Client: The target is the ribonuclease P protein component from Flavobacteriales: MSPTFRKNERLTAPQVMEKLFSEGQSVKQYPFRLHWYSGPEVTQPFQVALSVPKRKVNRAVRRNRIKRKMREAYRLHKEEWLGQVQEPTAAMIVYLDSEDRPLEELERKICVLFEAFLQQQAEREK

The starting nanobody, numbered sequentially along its chain: QVQLVESGGGLVQAGDSLRLACAASGITDDSYNMGWFRQAPGKEREYIARISGEVRRAYYADSVKGRYTISRDNAKNTAYLQMNSLKPEDTANYYCAATKSYSGLNSVSGWSYWGQGTQVTVSS

Here is the predicted structure of the unmutated complex.
Amino acid sequence: MSPTFRKNERLTAPQVMEKLFSEGQSVKQYPFRLHWYSGPEVTQPFQVALSVPKRKVNRAVRRNRIKRKMREAYRLHKEEWLGQVQEPTAAMIVYLDSEDRPLEELERKICVLFEAFLQQQAEREK
Amino acid sequence: QVQLVESGGGLVQAGDSLRLACAASGITDDSYNMGWFRQAPGKEREYIARISGEVRRAYYADSVKGRYTISRDNAKNTAYLQMNSLKPEDTANYYCAATKSYSGLNSVSGWSYWGQGTQVTVSS
């Protein structure tokens, strides 16, 4: 149980969430889309919210199972990339599929998603 | 079945360059991470560089950063390691590796498939 997902790593601030969608950028690696924002309102090194939209997965039990898997995939792998984030960042990872998927697949896809994010963030700093 | 074959090793002088290649067979999609490790006599196998399949993001150990460049050609299923400004301490057996996993990629235990190695010897 060494990897954690603490309260200060979770994106909850409404002001930052509004900026995320109005001014942020995104990357897509199906079944995920990651929205991200690095403006001055972001004070923590990295905060993330995980979303399984009701429109995509309409049964609550299934949404909660998928979100639990997403949280686990993030928690297990985040230390591979958090040190490479170039500036304080707020992010939201959105599940785009309607079907449940194995944890192993979600782990791989979340890693590819973060690689794409890091590359996009690096290209922006040009 | 995934098989990896390294080539390009040899004997060179300090300051020279070499380019290693790792030809992969049995890889049917772009999801495999490919990497290079080396093992000098009397030492443990050490991570050098890796490149992801889908994003093709390159990563380097501090000991080779700035001197080595990893790349890949997905059409040929081949990874390359360009080694510049070679030093006698770069003398080692160089191994290619591949994995779909993202756990432990900077250590030997994170990799599923290995080549037989190619020897690089750098004389002063």
């Amino acid at each position: 149980m060494s990897p954690t997902f603490r309260k200060n790593e979770r994106l909850t601030a409404p002001q930052v969430m509004e900026k995320l969608f109005s001014e942020g950028q995104s990357v897509k690696q199906y079944p995920f889309r990651l929205h991200w924002y690095s403006g001055p309102e972001v004070t923590q090194p990295f905060q993330v919210a995980l979303s399984v939209p009701k429109r995509k997965v309409n049964r609550a039990v299934r949404r909660n199972r998928i979100k639990r898997k997403m949280r686990e995939a993030y928690r297990l792998h985040k230390e591979e990339w958090l040190g490479q984030v170039q500036e304080p960042t707020a992010a939201m990872i959105v599940y785009l599929d309607s079907e449940d998927r194995p944890l192993e697949e979600l782990e791989r896809k979340i890693c590819v998603l973060f690689e794409a994010f890091l590359q996009q963030q690096a290209e922006r700093e040009k | 079945q995934v098989q990896l074959v390294e080539s390009g090793g040899g004997l060179v002088q300090a300051g020279d360059s070499l380019r290693l290649a790792c030809a992969a067979s049995g890889i049917t999609d772009d999801s495999y991470n490919m990497g290079w490790f080396r093992q000098a006599p009397g030492k443990e196998r050490e991570y050098i560089a890796r490149i992801s399949g889908e994003v093709r993001r390159a990563y380097y150990a501090d000991s080779v950063k700035g001197r080595y460049t990893i790349s890949r050609d997905n059409a040929k299923n081949t990874a390359y390691l360009q080694m510049n400004s070679l030093k006698p301490e770069d003398t080692a057996n160089y191994y290619c590796a591949a994995t779909k996993s993202y756990s432990g990629l900077n250590s030997v235990s994170g990799w599923s498939y290995w080549g037989q190695g190619t020897q690089v010897t750098v004389s002063s």

Consultant: All structures here are computed rather than measured, as is every verdict on whether binding rises, falls or holds.

Client: In the binder's CDR2, S52 hydrogen-bonds to target E115, and V55 rests against target E115 and A116. If S52N/V55L were made, would binding suffer?

Consultant: Yes, predicted binding suffers badly, and no reliable pose emerges. Both side chains grow, which may crowd the target helix around E115, but neither can be blamed alone.

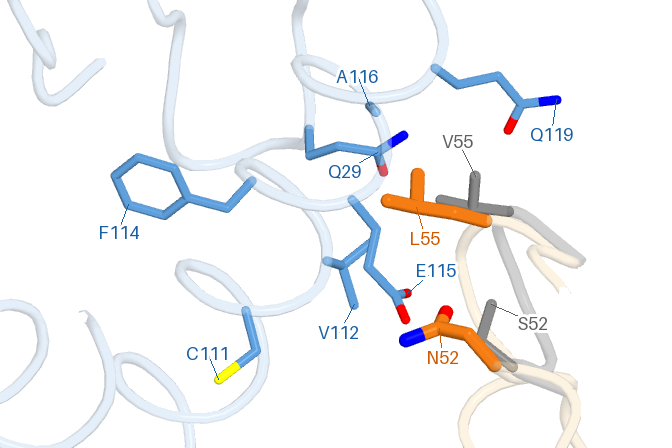
S52N/V55L laid onto the earlier pose near target V112, E115 and A116, with old side chains gray, new ones orange and target residues blue. Each close-up shows one of several predicted models, with close polar atoms joined by dashes; the text goes by what most predictions agree on, which may be fewer bonds.

Client: Back to the start, where N106 in the binder's CDR3 has no stable contact. True or false: V55I/N106R would boost affinity.

Consultant: True, predicted affinity goes up, making this the current lead. I55 extends its reach to target V112 and Q119. R106 forms a salt bridge with target E80, as does binder R50, though binder E54 loses its bridge to target K109. Fuller hydrophobic packing and new charge pairing could both contribute.

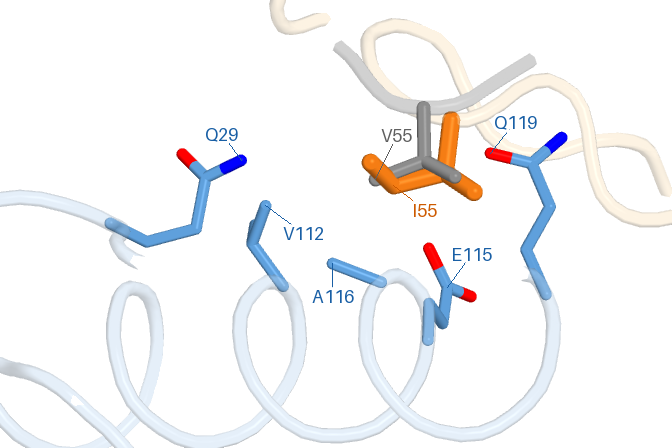
V55I beside target V112, E115, A116 and Q119.

Client: Binder N33 in CDR1 makes no steady contact, and S103 in CDR3 only grazes target H77 and E107. Quick question: does N33I/S103K bind better?

Consultant: Yes, computed binding goes up, and both edits carry forward. K103 pairs with target E107, and binder E54 picks up a bridge to target R108. Those charge pairs may help. I33 makes no lasting contact, so its role is unexplained.

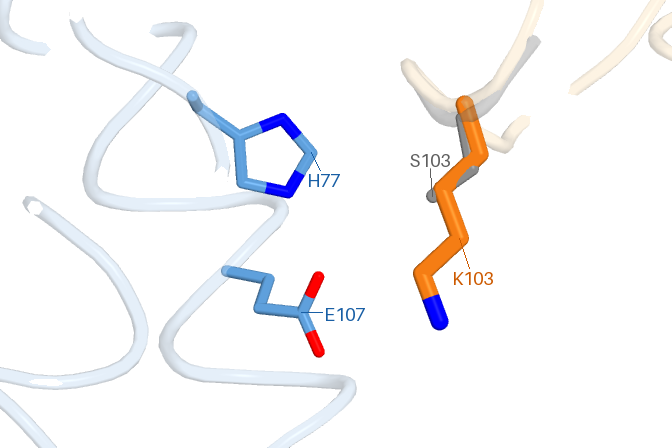
S103K with target H77 and E107.

Client: Binder I55 lies against target V112, E115 and A116, while Y59 in CDR2 touches and hydrogen-bonds to E115. Would I55L/Y59F make the binder better?

Consultant: Probably not; it looks far worse, with no trustworthy pose. Leucine branches farther from the backbone than isoleucine and may fit poorly, while phenylalanine lacks the hydrogen-bonding hydroxyl. Either could matter.

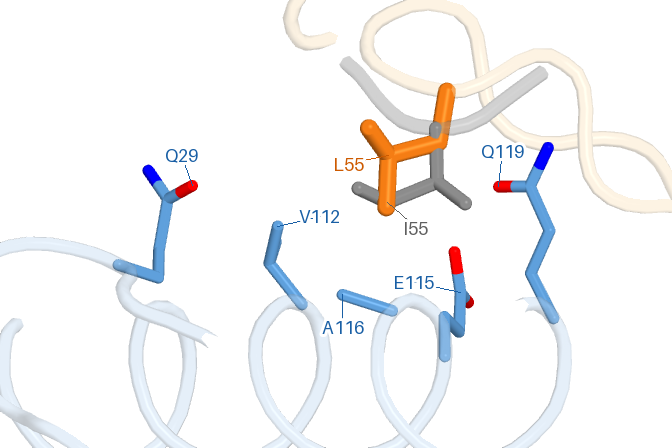
I55L near target V112, E115, A116 and Q119.

Client: Binder S31 in CDR1 brushes target R108, S52 bonds to E115, and K103 pairs with E107. Is S31R/S52R/K103R an improvement or a regression over the current lead?

Consultant: A large predicted regression, without a dependable pose. Arginine complements glutamate in charge, but I suspect it is too bulky for serine's place at 52. The three edits can't be separated here.

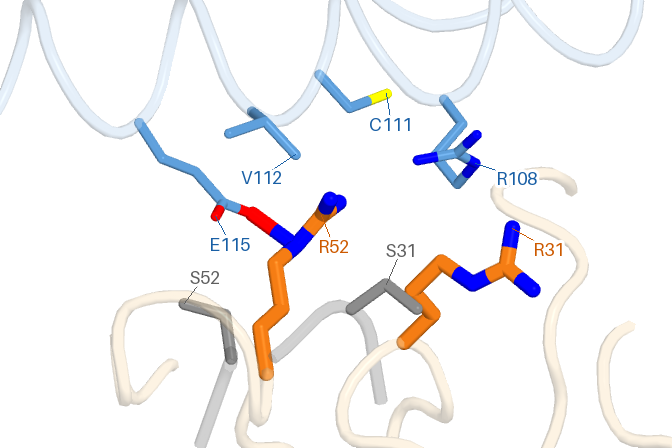
S31R/S52R near target R108, C111, V112 and E115.

Client: Binder R57 in CDR2 hydrogen-bonds to target Q84 and leans on E115 and L118. S31 still skims R108, and Y59 bonds to E115. If S31R/R57W/Y59H were made, would binding suffer?

Consultant: No, binding is predicted to improve, and this becomes the current lead. W57 lies against target Q84, E115 and L118, while H59 just reaches Q84. R31 contacts target R108 despite their like charges, and binder R50 settles against E80. An aromatic ring beside hydrophobic L118 is a plausible source of the gain.

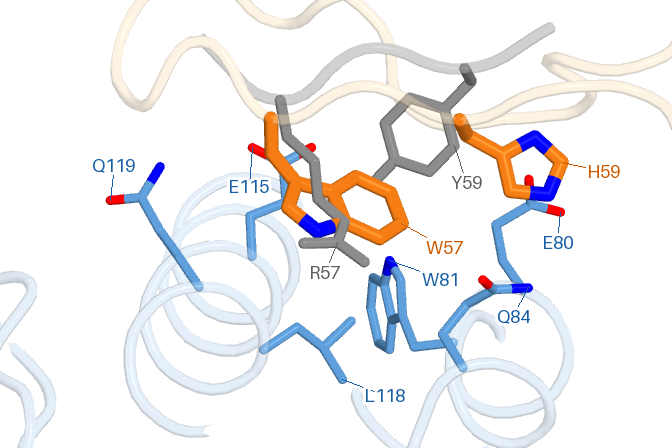
R57W/Y59H with target Q84, E115 and L118.

Client: Binder I55 now adds a backbone hydrogen bond to target Q119. W57 covers Q84, E115 and L118, and R106 pairs with E80. True or false: I55V/W57I/R106K would boost affinity.

Consultant: False; expected affinity drops sharply, and the pose is uncertain. Each replacement is smaller, so the binder may lose both packing surface and its reach to E80.

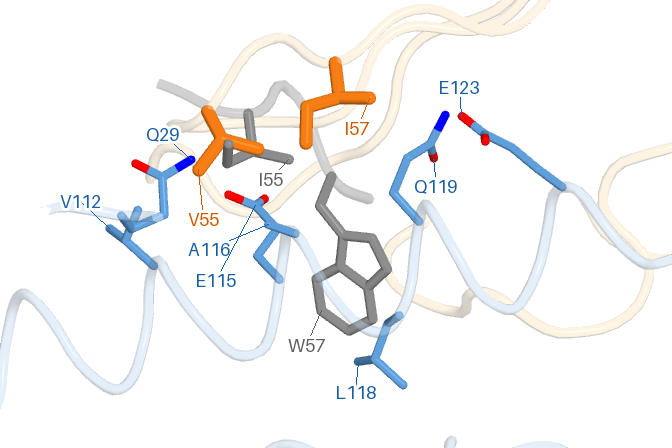
I55V/W57I near target V112, E115, L118 and Q119.

Client: In CDR2, binder E54 bridges to target R108 and K109 and touches V112. R31 sits against R108, and R106 against E80. Does R31E/E54H/R106Q bind better?

Consultant: No, it is modelled as far worse, with no convincing pose. E31 might seem a natural partner for R108, but the other edits remove charges that form salt bridges, which probably outweighs any benefit.

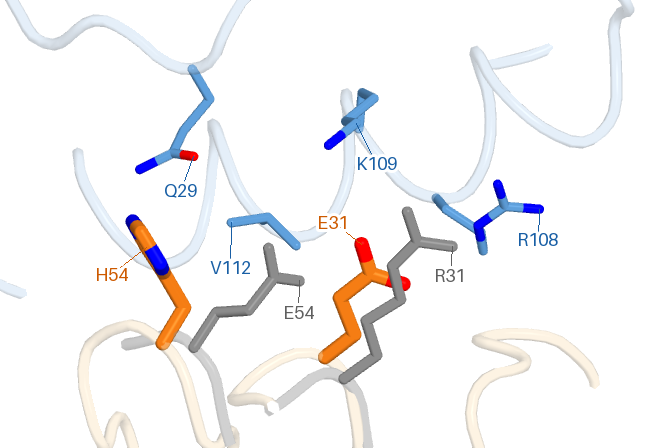
R31E/E54H near target R108, K109 and V112.

Client: Binder I55 and W57 together cover the target helix from V112 to Q119. Would I55V/W57Q make the binder better?

Consultant: Probably not; it looks far worse and yields no reliable pose. R106 is intact this time, suggesting that trimming this hydrophobic pair is costly by itself.

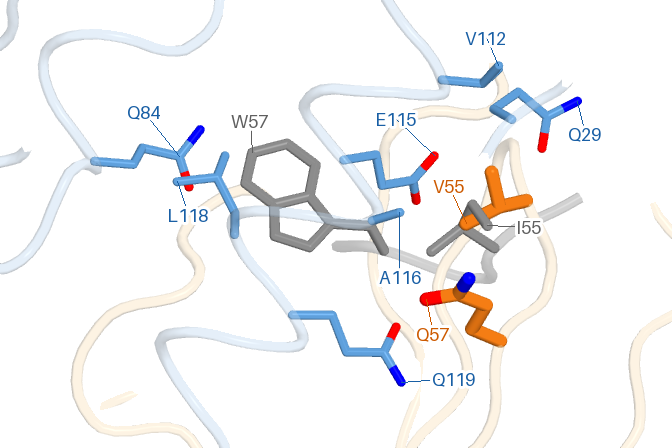
I55V/W57Q near target Q84, V112, E115 and L118.

Client: Binder R31 faces the like-charged target R108, and S52 bonds to E115. Is R31Q/S52N an improvement or a regression?

Consultant: A predicted regression. Q31 touches R108 and forms a backbone hydrogen bond with it, and N52 keeps the bond to E115, but binder I55 slips off target V112. The larger asparagine may nudge CDR2, though R31Q could share the blame.

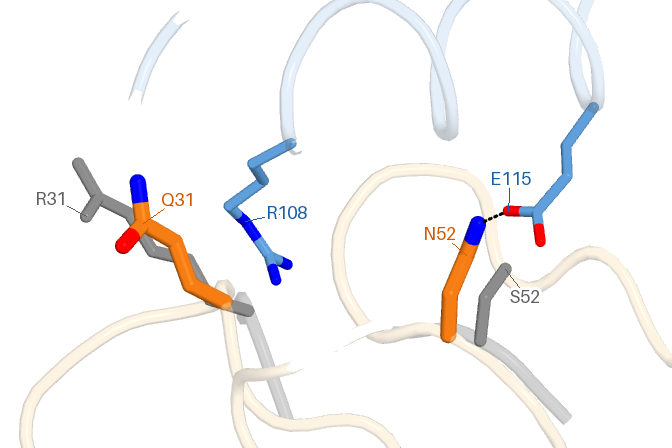
R31Q/S52N with target R108 and E115.

Client: Binder R56 in CDR2 only grazes target Q119. Y102 in CDR3 nestles against R108, C111, V112 and E115, and hydrogen-bonds to E115. If R56T/Y102R were made, would binding suffer?

Consultant: Yes, severely in the prediction, which finds no credible pose. Y102R is the likelier cause, since it swaps a well-packed ring for a flexible positive chain near target R108.

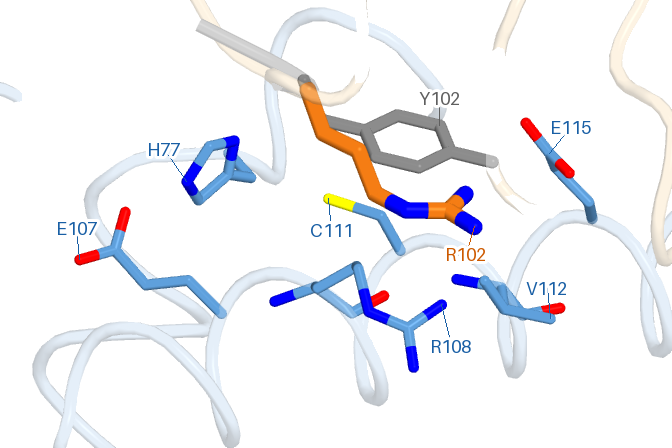
Y102R laid onto the earlier pose near target R108, C111, V112 and E115.

Client: Take that same binder Y102, along with R106, which pairs with target E80. True or false: Y102H/R106L would boost affinity.

Consultant: False; computed affinity falls steeply. H102 keeps only target C111, and L106 finds no steady partner. Binder R50 also leaves E80, and I55 leaves V112. New contacts from binder W57, H59 and K103 to target Q119, Q84 and H77, respectively, apparently can't compensate.

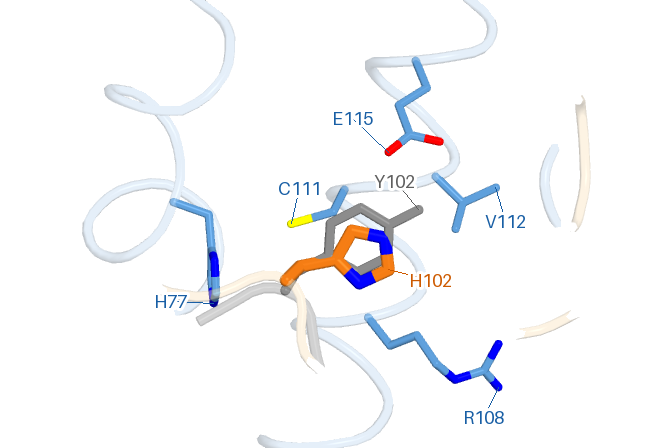
Y102H with target R108, C111, V112 and E115.

Client: Binder W57 rests on target Q84, E115 and L118, and K103 bridges to E107. Does W57F/K103S bind better?

Consultant: Yes, predicted binding rises, so this is now the current lead. F57 keeps E115 and L118 and trades Q84 for Q119, while S103 merely brushes target H77. The smaller ring may sit better on the helix, and the E107 bridge seems dispensable.

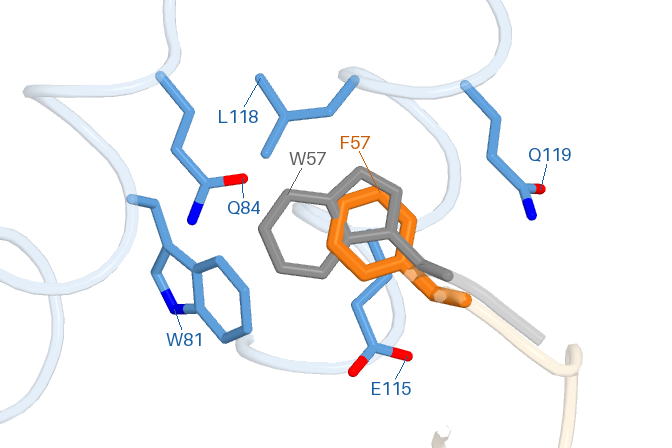
W57F with target Q84, E115, L118 and Q119.

Client: Binder R31 still touches target R108, and H59 now rests on Q84. Would R31S/H59Y make the binder better?

Consultant: Probably not; it looks worse. Y59 regains its hydrogen bond to target E115 and touches E80, and binder S103 bonds to E107. However, S31 loses R108, binder E54 loses K109, and F57 shifts from Q119 to Q84. With gains and losses mixed, the contacts don't clearly explain the decline.

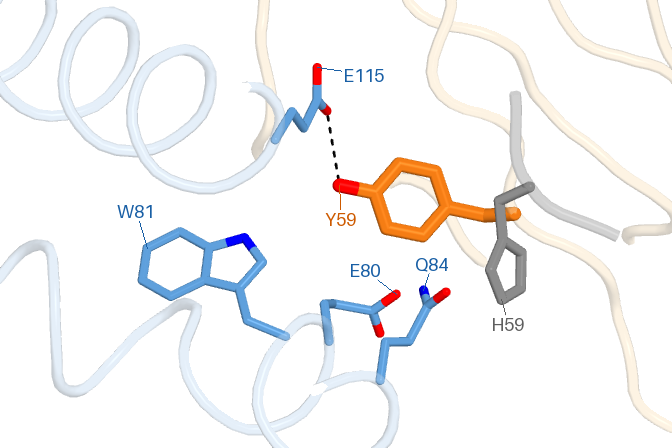
H59Y with target E80, Q84 and E115.

Client: Binder Y102 now touches target W81 too, and R106 still bridges to E80. Is Y102F/R106S an improvement or a regression?

Consultant: A regression, by prediction. F102 stays on C111, V112 and E115 but loses W81, R108 and the hydrogen bond. Neither S106 nor binder R50 pairs with E80, and a new backbone bond from binder G104 to E80 seems a poor substitute.

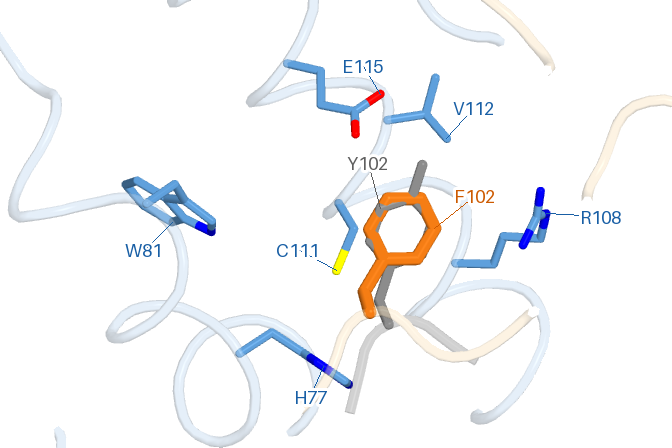
Y102F with target W81, C111, V112 and E115.

Client: From those same Y102 and R106 contacts, if Y102F/R106K were made, would binding suffer?

Consultant: Yes, it is expected to suffer. F102 keeps most of its packing but has no hydroxyl for target E115. K106, though positive, doesn't hold E80. Binder R50 and E54 lose their bridges to E80 and K109, while binder K100 gains a backbone bond with R108. Charge alone may not suffice at 106, although the missing hydroxyl clouds that inference.

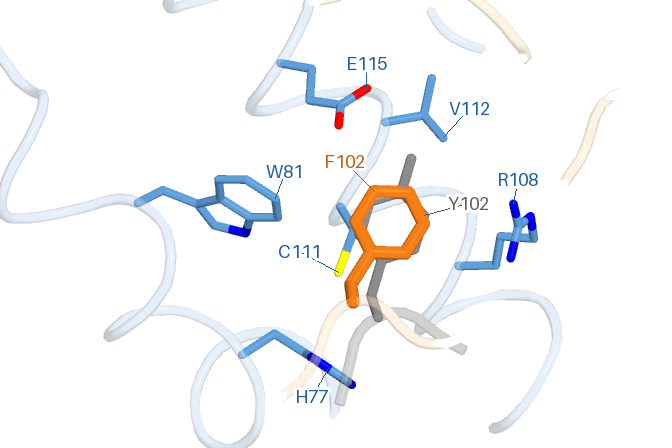
Y102F with target R108, C111, V112 and E115.

Client: Binder R50 in CDR2 pairs with target E80, and Y102 spans W81 and the R108 to E115 stretch. True or false: R50Y/Y102N would boost affinity.

Consultant: False; predicted affinity plunges, and the binder adopts a different pose. Y50 and N102 both land on target F21, with N102 hydrogen-bonding to its backbone. Losing the salt bridge and ring together probably releases the original site.

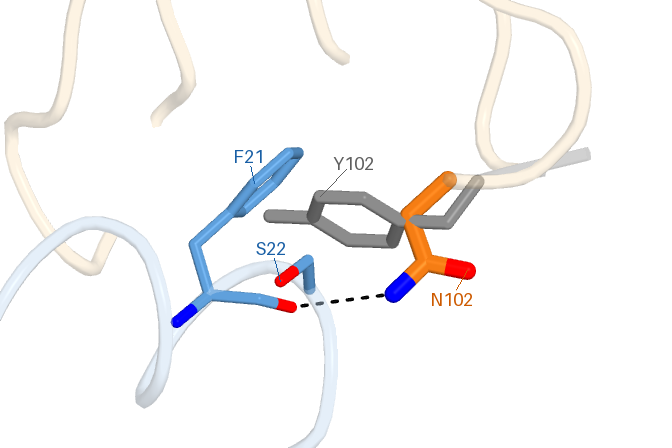
Y102N near target F21 and S22, with the old binder laid onto the new pose.

Client: Which design comes out best overall?

Consultant: The W57F/K103S candidate, which has a confidently modelled interface and is predicted to bind far better than the start. Its net edits are S31R/N33I/V55I/R57F/Y59H/N106R.

Its sequence: QVQLVESGGGLVQAGDSLRLACAASGITDDRYIMGWFRQAPGKEREYIARISGEIRFAHYADSVKGRYTISRDNAKNTAYLQMNSLKPEDTANYYCAATKSYSGLRSVSGWSYWGQGTQVTVSS

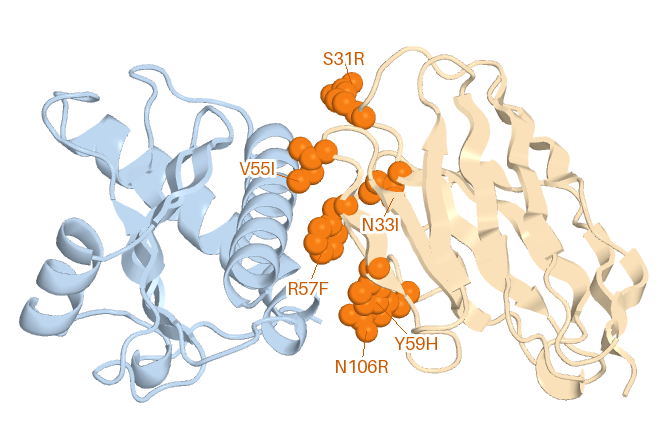
The whole final complex, with the target pale blue, the binder pale orange and side chains that differ from the start as orange spheres.

Client: So what does this target want from a binder?

Consultant: The predictions favor a snug fit along the target helix from R108 to Q119: tyrosine at binder position 102 and a small serine at 52, both hydrogen-bonding to E115, with isoleucine at 55 and an aromatic ring at 57. Around that core they favor complementary charges, with binder E54 facing target R108 and K109, and binder R50 and R106 facing E80. R31 and H59 belong to the best combination for less clear reasons, and 103 needs no charge.

They argue against enlarging 52, leucine at 55, trimming 55 and 57 together, replacing Y102, or giving up those salt bridges, even for lysine at 106. Every candidate combines edits, so each single-position preference remains an inference.